Mutations in a nanobody designed against a bacterial ABM domain-containing protein

Target, a bacterial ABM domain-containing protein: MYGLIGRMLSVDGQRDALLDLLLEGTGEMPGCVSYIVARDPKDPNGIWITEVWETQAHHMASLKLPAVQTTIAKARPIIAGFAERFETEPVLRS

Starting nanobody (VHH), numbered sequentially along the chain: QVQLVESGGGLVQAEGSLRLSCLVSGDAFSAYDVGWYRQAPGKQREFVARILIGGRIEYADSVRGRFTISKDNSKKTLYLQMGSLQPEDTAVYYCRLRNWLGYWGQGTQVTVSS

In silico complex, binder last:
């Protein structure tokens, strides 16, 4: 299992638009076990993304999927930056 | 495939200056948050400075006013101008590129002697 916990920053006033794009573009990704997008309650531009993948290779491959590429292109003008990024080794309930 | 090569490290006297460079190959440089981190012997890697995709510049408190980060998109090069160097700035300095992925360079040693 390969996990990511990351925080992304939107342009001012565009956080909900960025959330909508992320949710639209991530519905069907091979090897994705979990993909959760959340508002940062302490930063009006902050978005937390918690991901679980079967392998790191599946996560890397997802960035080349046509739907994900379309989402990235639409999101780029309203992304202000990429903040925290933590790689994890998820442990699932049996 | 993205590769990052740091240069410009070395031995310098206290109160001296150095300019670090990080040459990026293999991908579009302008599509990343770019930054510098450092690791002193026996310590965890710590943030030094970064330029976000949106253009905002951030510095660690310990280097603000002494270090200046800059980049040249046409040369695909990230810079760190380090001034008023002190022995506590001694570390291996790493460049980092960040978007949906994260890349690290191999590092360049900076040693500040008294």
């Amino acid at each position: 299992m390969y996990g990511l916990i990351g925080r992304m920053l939107s342009v001012d006033g565009q956080r909900d638009a960025l959330l909508d794009l992320l949710l639209e573009g991530t519905g069907e990704m091979p090897g994705c076990v979990s993909y959760i997008v959340a508002r940062d309650p302490k930063d009006p531009n902050g978005i937390w993304i918690t991901e679980v993948w079967e392998t790191q290779a599946h996560h890397m491959a997802s960035l080349k999927l046509p739907a994900v590429q379309t989402t990235i292109a639409k999101a780029r003008p309203i992304i202000a930056g990429f903040a925290e990024r933590f790689e994890t080794e998820p442990v699932l309930r049996s | 495939q993205v590769q990052l090569v740091e240069s410009g490290g070395g031995l310098v006297q206290a109160e001296g200056s150095l300019r670090l460079s990080c040459l990026v190959s293999g991908d579009a440089f302008s599509a990343y948050d770019v930054g510098w981190y450092r690791q002193a012997p026996g310590k965890q890697r710590e943030f030094v400075a970064r330029i976000l995709i949106g253009g905002r510049i951030e510095y660690a408190d310990s280097v603000r006013g002494r270090f200046t980060i800059s980049k040249d998109n046409s040369k695909k090069t990230l810079y760190l101008q380090m001034g008023s160097l002190q022995p506590e700035d001694t570390a291996v300095y790493y460049c980092r590129l960040r978007n949906w992925l994260g890349y690290w360079g191999q590092g360049t040693q900076v040693t500040v002697s008294s």

All structures and effects on binding were computed rather than measured.

Round 1 introduced D33L in CDR1, and the variant was predicted to bind more weakly than the starting design, the first reference. The aspartate had touched target G81 and F82 and hydrogen-bonded to the F82 backbone. A leucine side chain cannot make that bond, a plausible cause, although the variant could not be placed reliably on the target.

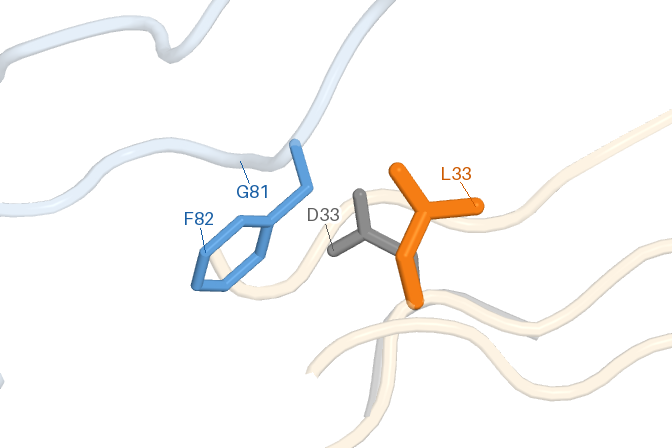
D33L near target G81 and F82, overlaid on the reference pose, with the old side chain gray, the new one orange and target residues blue. In every panel, a dashed line is a polar contact in that particular model; the discussion ignores those that don't recur across predictions.

In round 2, R98E in CDR3 also weakened predicted binding. The arginine had contacted target F82 and R85 and bonded to the E84 backbone. Glutamate might have been expected to relieve the repulsion with R85, but no dependable complex emerged, suggesting that an opposite charge was not enough.

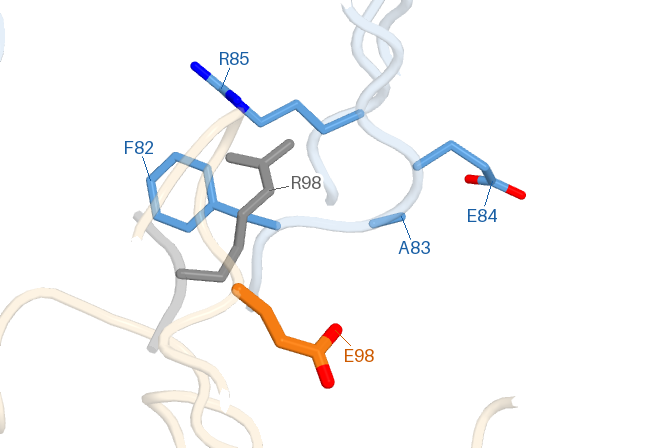
R98E overlaid on the reference pose, with target F82 through R85.

The round 3 variant, L52G in CDR2, was predicted to bind more weakly. The leucine had only grazed target L9, A80 and G81, and the variant's placement was uncertain. Glycine may have left CDR2 too flexible or poorly supported.

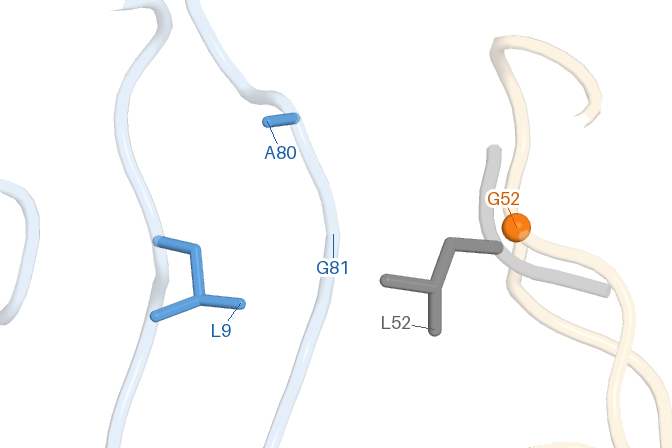
L52G overlaid on the reference pose, with target L9, A80 and G81.

With N99G in CDR3, round 4 gave a design predicted to bind much more tightly, and it became the reference. The asparagine had rested against target F82, whereas the glycine backbone hydrogen-bonded to target R85. Binder R98 exchanged its bond to the E84 backbone for one to F82 and drew away from the R85 charge, while binder I53 reached target I79 and A80. Glycine's backbone freedom may have let CDR3 settle more favorably.

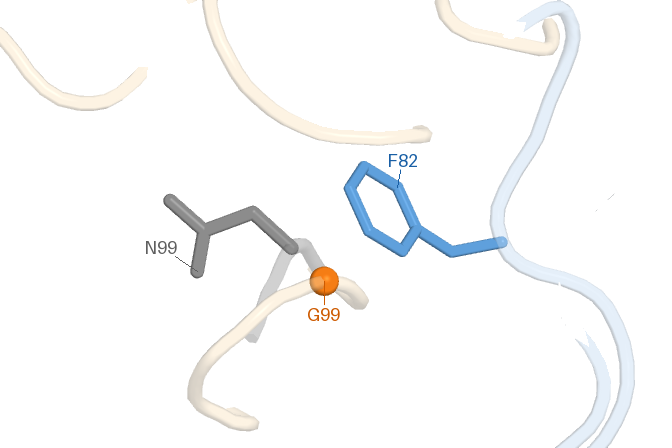
N99G beside target F82.

Round 5 tested I53V in CDR2, which left predicted binding essentially unchanged and was not kept. The shorter valine gave up target R76 and G81 but still touched I79, A80 and F82, apparently the contacts that mattered more.

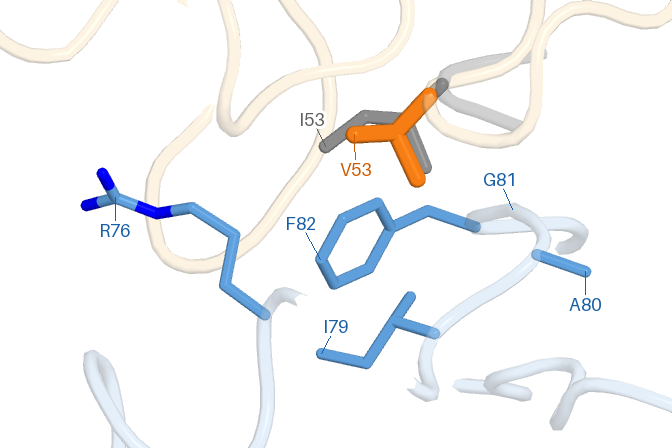
I53V with target R76 and I79 through F82.

R98L, in round 6, was predicted to bind far more tightly and became the reference. The arginine had bonded to the backbone of target F82 and A83; leucine instead lay along F82, A83, E84 and R85. Binder D33 and R50 each gained a hydrogen bond to the A83 backbone, and binder R96 no longer sat near the like-charged R85, although binder I53 lost I79 and A80. A compact nonpolar side chain seemed to suit this surface, leaving the backbone bonds to its neighbors.

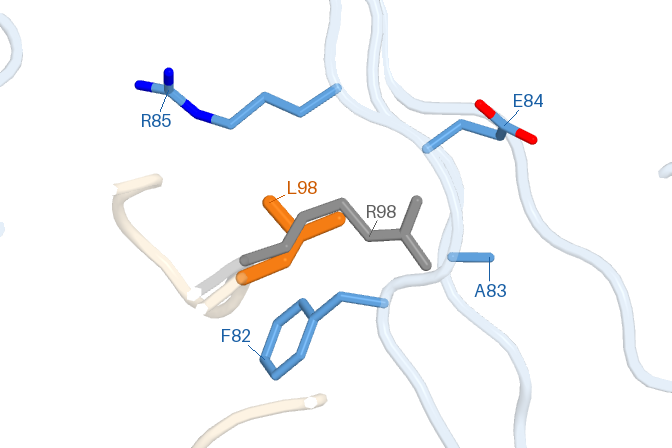
R98L with target F82 through R85.

Round 7 combined G99L and L101E in CDR3, and the pair was predicted to bind much more weakly. Binder G99 had been in slight contact with target F82, and L101 had leaned on target L63 in a helix. The variant adopted no convincing binding position. Restricting the backbone at 99 or placing a charge beside L63 could each have been responsible.

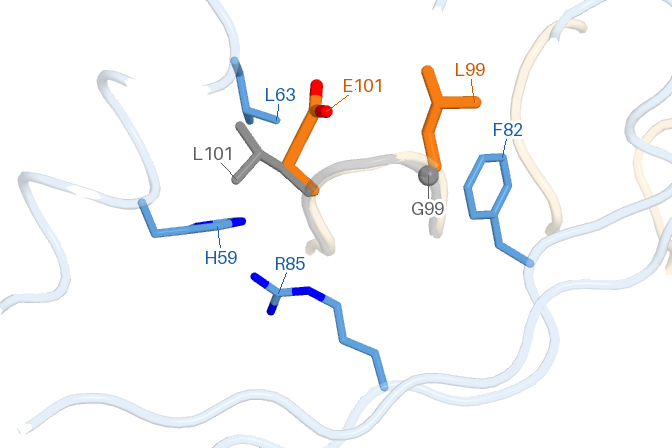
G99L and L101E with target H59, L63, F82 and R85.

In round 8, A28D in CDR1 together with I53V gave tighter predicted binding, and both were carried into the new reference. Position 28 made no stable target contact before or after. At position 53, isoleucine had by then touched only target F82, whereas valine also reached I79 and A80. That restored packing may have helped, but I53V alone had been neutral in an earlier background, so neither mutation could be given the credit.

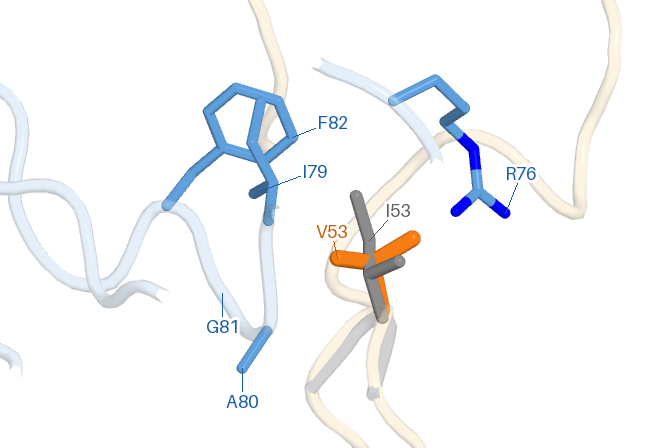
I53V with target R76 and I79 through F82.

Predicted binding became much weaker with D33E in round 9. Glutamate kept the contact and backbone bond with target F82 but lost G81 and the bond to A83. Binder V53 also lost target I79 and A80, and binder G54 lost its backbone bond to A80. With the charge unchanged, the extra methylene probably disturbed the fit along this target loop.

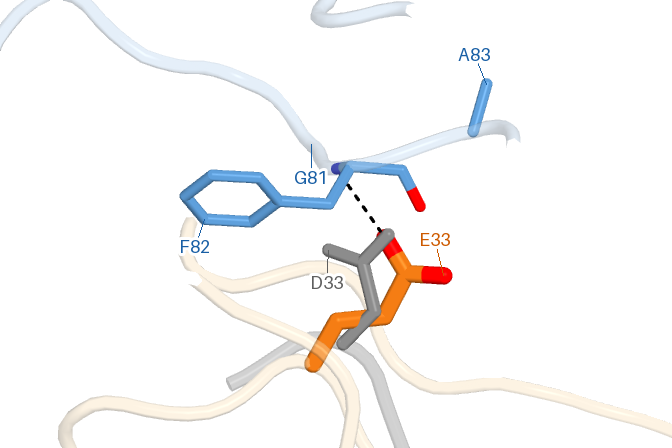
D33E with target G81, F82 and A83.

Round 10 paired L52M with G54W in CDR2, producing a variant predicted to bind far more weakly. Methionine made firmer contact than leucine with target L9 and G81. Tryptophan retained the glycine's backbone bond to target A80, touched V11 and A80, and bonded to the I79 backbone. Binder V53 gained a backbone bond to A80 but lost its packing with I79 and A80. The added bulk may have displaced CDR2, though the contacts did not clearly explain the loss or assign it to either mutation.

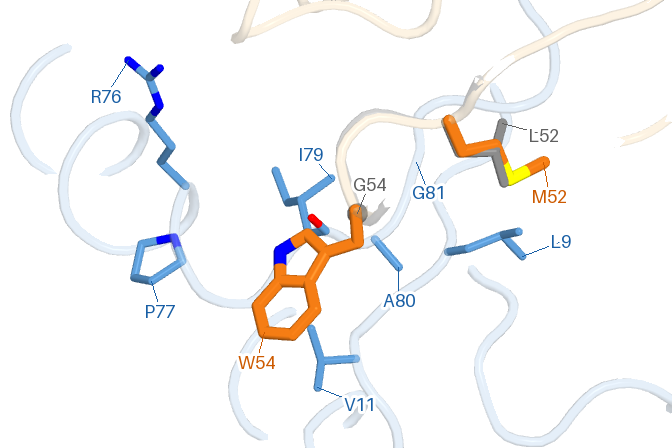
L52M and G54W with target L9, V11, R76, P77 and I79 through G81.

A31R in CDR1, tested in round 11, was likewise predicted to bind much more weakly. The alanine had just brushed target R76 and F82, and the variant could not be positioned with confidence. A long, positive side chain may have crowded the site or been repelled by R76.

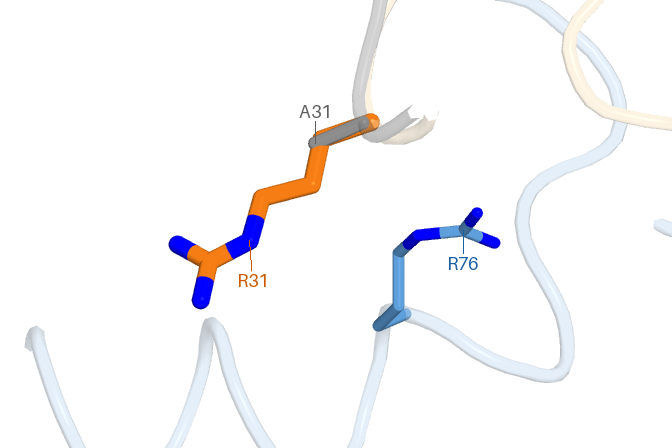
A31R overlaid on the reference pose, with target R76.

In round 12, L101M was predicted to bind about as tightly as the reference and was not adopted. Methionine preserved the contact with target L63 and added M60. This helical patch appeared to accept either flexible nonpolar side chain, with no evident benefit from the longer reach.

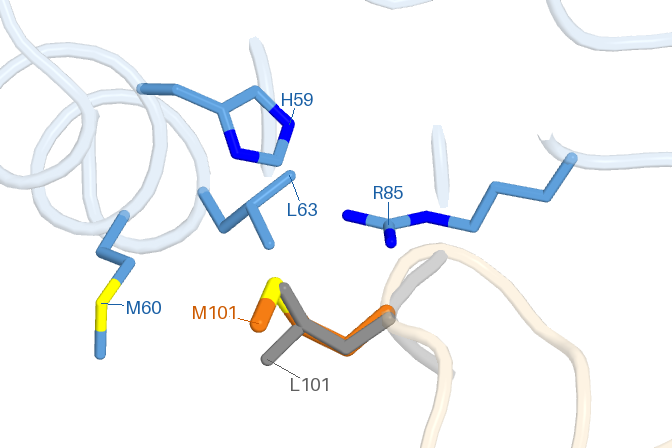
L101M with target H59, M60, L63 and R85.

The L98H variant of round 13 was predicted to bind far more weakly. Histidine bonded to the target F82 backbone and still touched F82 and R85, but lost A83 and E84, and binder R96 again lay near R85. As with arginine, a hydrogen bond from this position apparently did not substitute for leucine's broader packing.

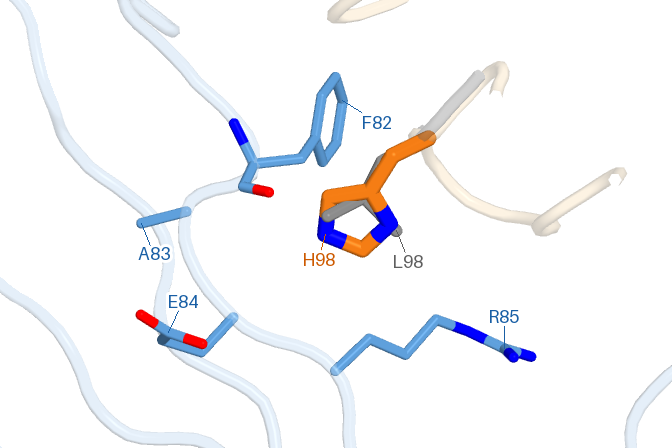
L98H with target F82 through R85.

Round 14 tried L98P, which also greatly weakened predicted binding. No trustworthy arrangement replaced the leucine's contacts with target F82 through R85. Proline is nonpolar, but its short ring and constrained backbone may have distorted CDR3.

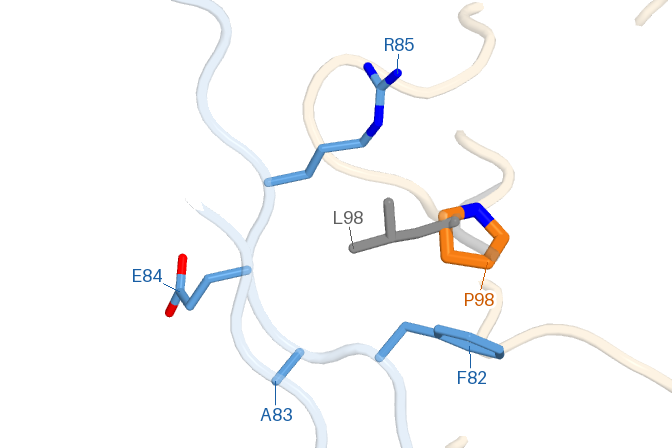
L98P overlaid on the reference pose, with target F82 through R85.

For R50I at the start of CDR2, in round 15, the prediction was much weaker binding. The arginine had hydrogen-bonded to the backbone of target A83, which an isoleucine side chain cannot do. Losing that bond was a likely cause, although the variant's binding position remained unresolved.

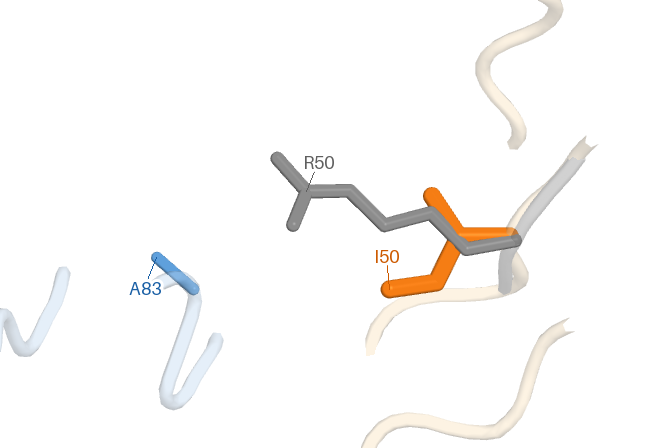
R50I overlaid on the reference pose, with target A83.

L52Y made little difference to predicted binding in round 16 and was not retained. Where leucine had skimmed target L9, A80 and G81, tyrosine rested against L9, G81 and A83. Alongside the glycine result, this suggested that position 52 needed some bulk but gained little from more.

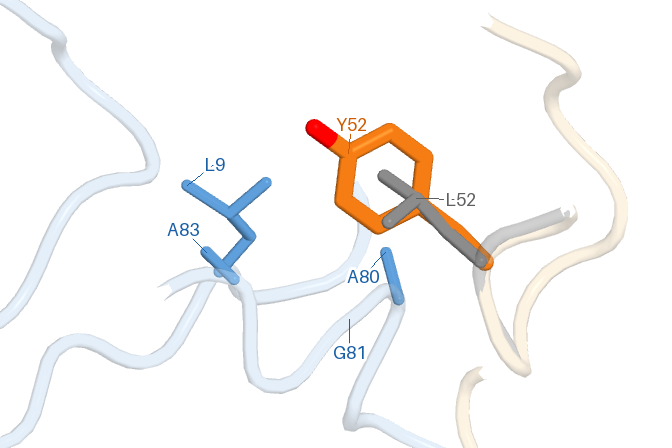
L52Y with target L9, A80, G81 and A83.

Round 17 combined D33S with L101F, and the variant was predicted to bind much more weakly. Serine kept the contact and backbone bond with target F82 but, like glutamate, lost G81 and the A83 bond. Phenylalanine extended from target L63 to H59 and M60, and binder V53 gained target G81. The missing A83 bond was a plausible cause, but neither mutation was tested alone.

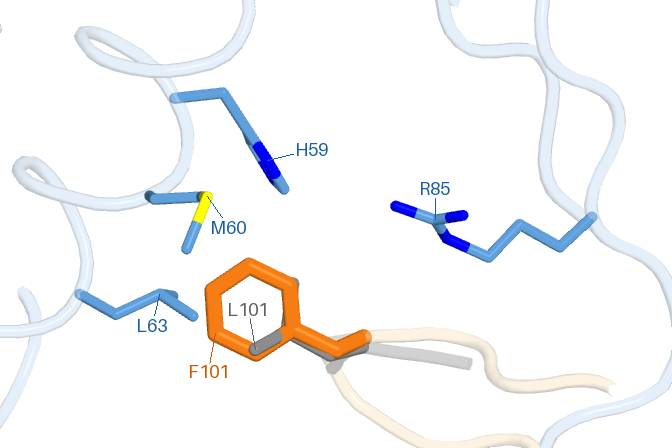
L101F with target H59, M60, L63 and R85.

The best design overall was the round 8 reference, carrying A28D, I53V, R98L and N99G. It had a confidently modelled interface and was predicted to bind much more tightly than the starting nanobody.

Final nanobody: QVQLVESGGGLVQAEGSLRLSCLVSGDDFSAYDVGWYRQAPGKQREFVARILVGGRIEYADSVRGRFTISKDNSKKTLYLQMGSLQPEDTAVYYCRLLGWLGYWGQGTQVTVSS

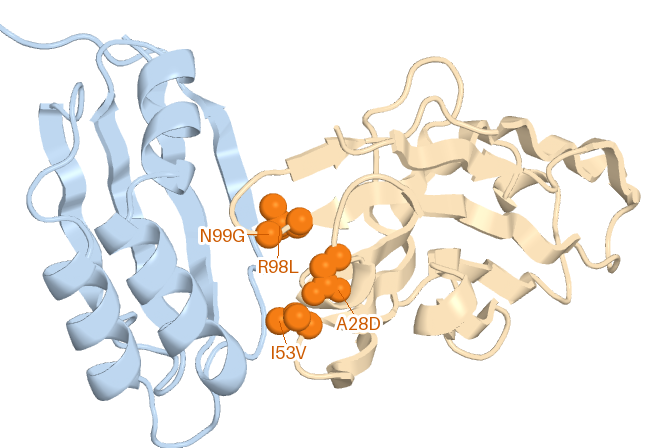
The final complex, with the target pale blue, the nanobody pale orange and side chains differing from the start shown as orange spheres.

The predictions favored a binder that combined hydrogen bonds to the backbone of the target's I79 to A83 loop with nonpolar packing around F82. On the binder, D33 bonded to the target F82 and A83 backbone, R50 to A83, and the G54 backbone to A80. Leucine was preferred at 98, glycine at 99, and a branched nonpolar residue at 53. Binder W100 contacted target M8, L22, L63, I72, I79 and F82 and appeared to be the hydrophobic anchor, although it was never varied. Leucine or methionine served at binder position 101, and leucine or tyrosine at 52.

The predictions disfavored replacing binder D33 or R50, and placing a charged residue, histidine or proline at 98, arginine at 31 or glycine at 52. Bulky residues at 54 and 99 and glutamate at 101 were suspect, but were tested only in pairs. Extra contacts at positions 52 and 101 did not by themselves make predicted binding tighter.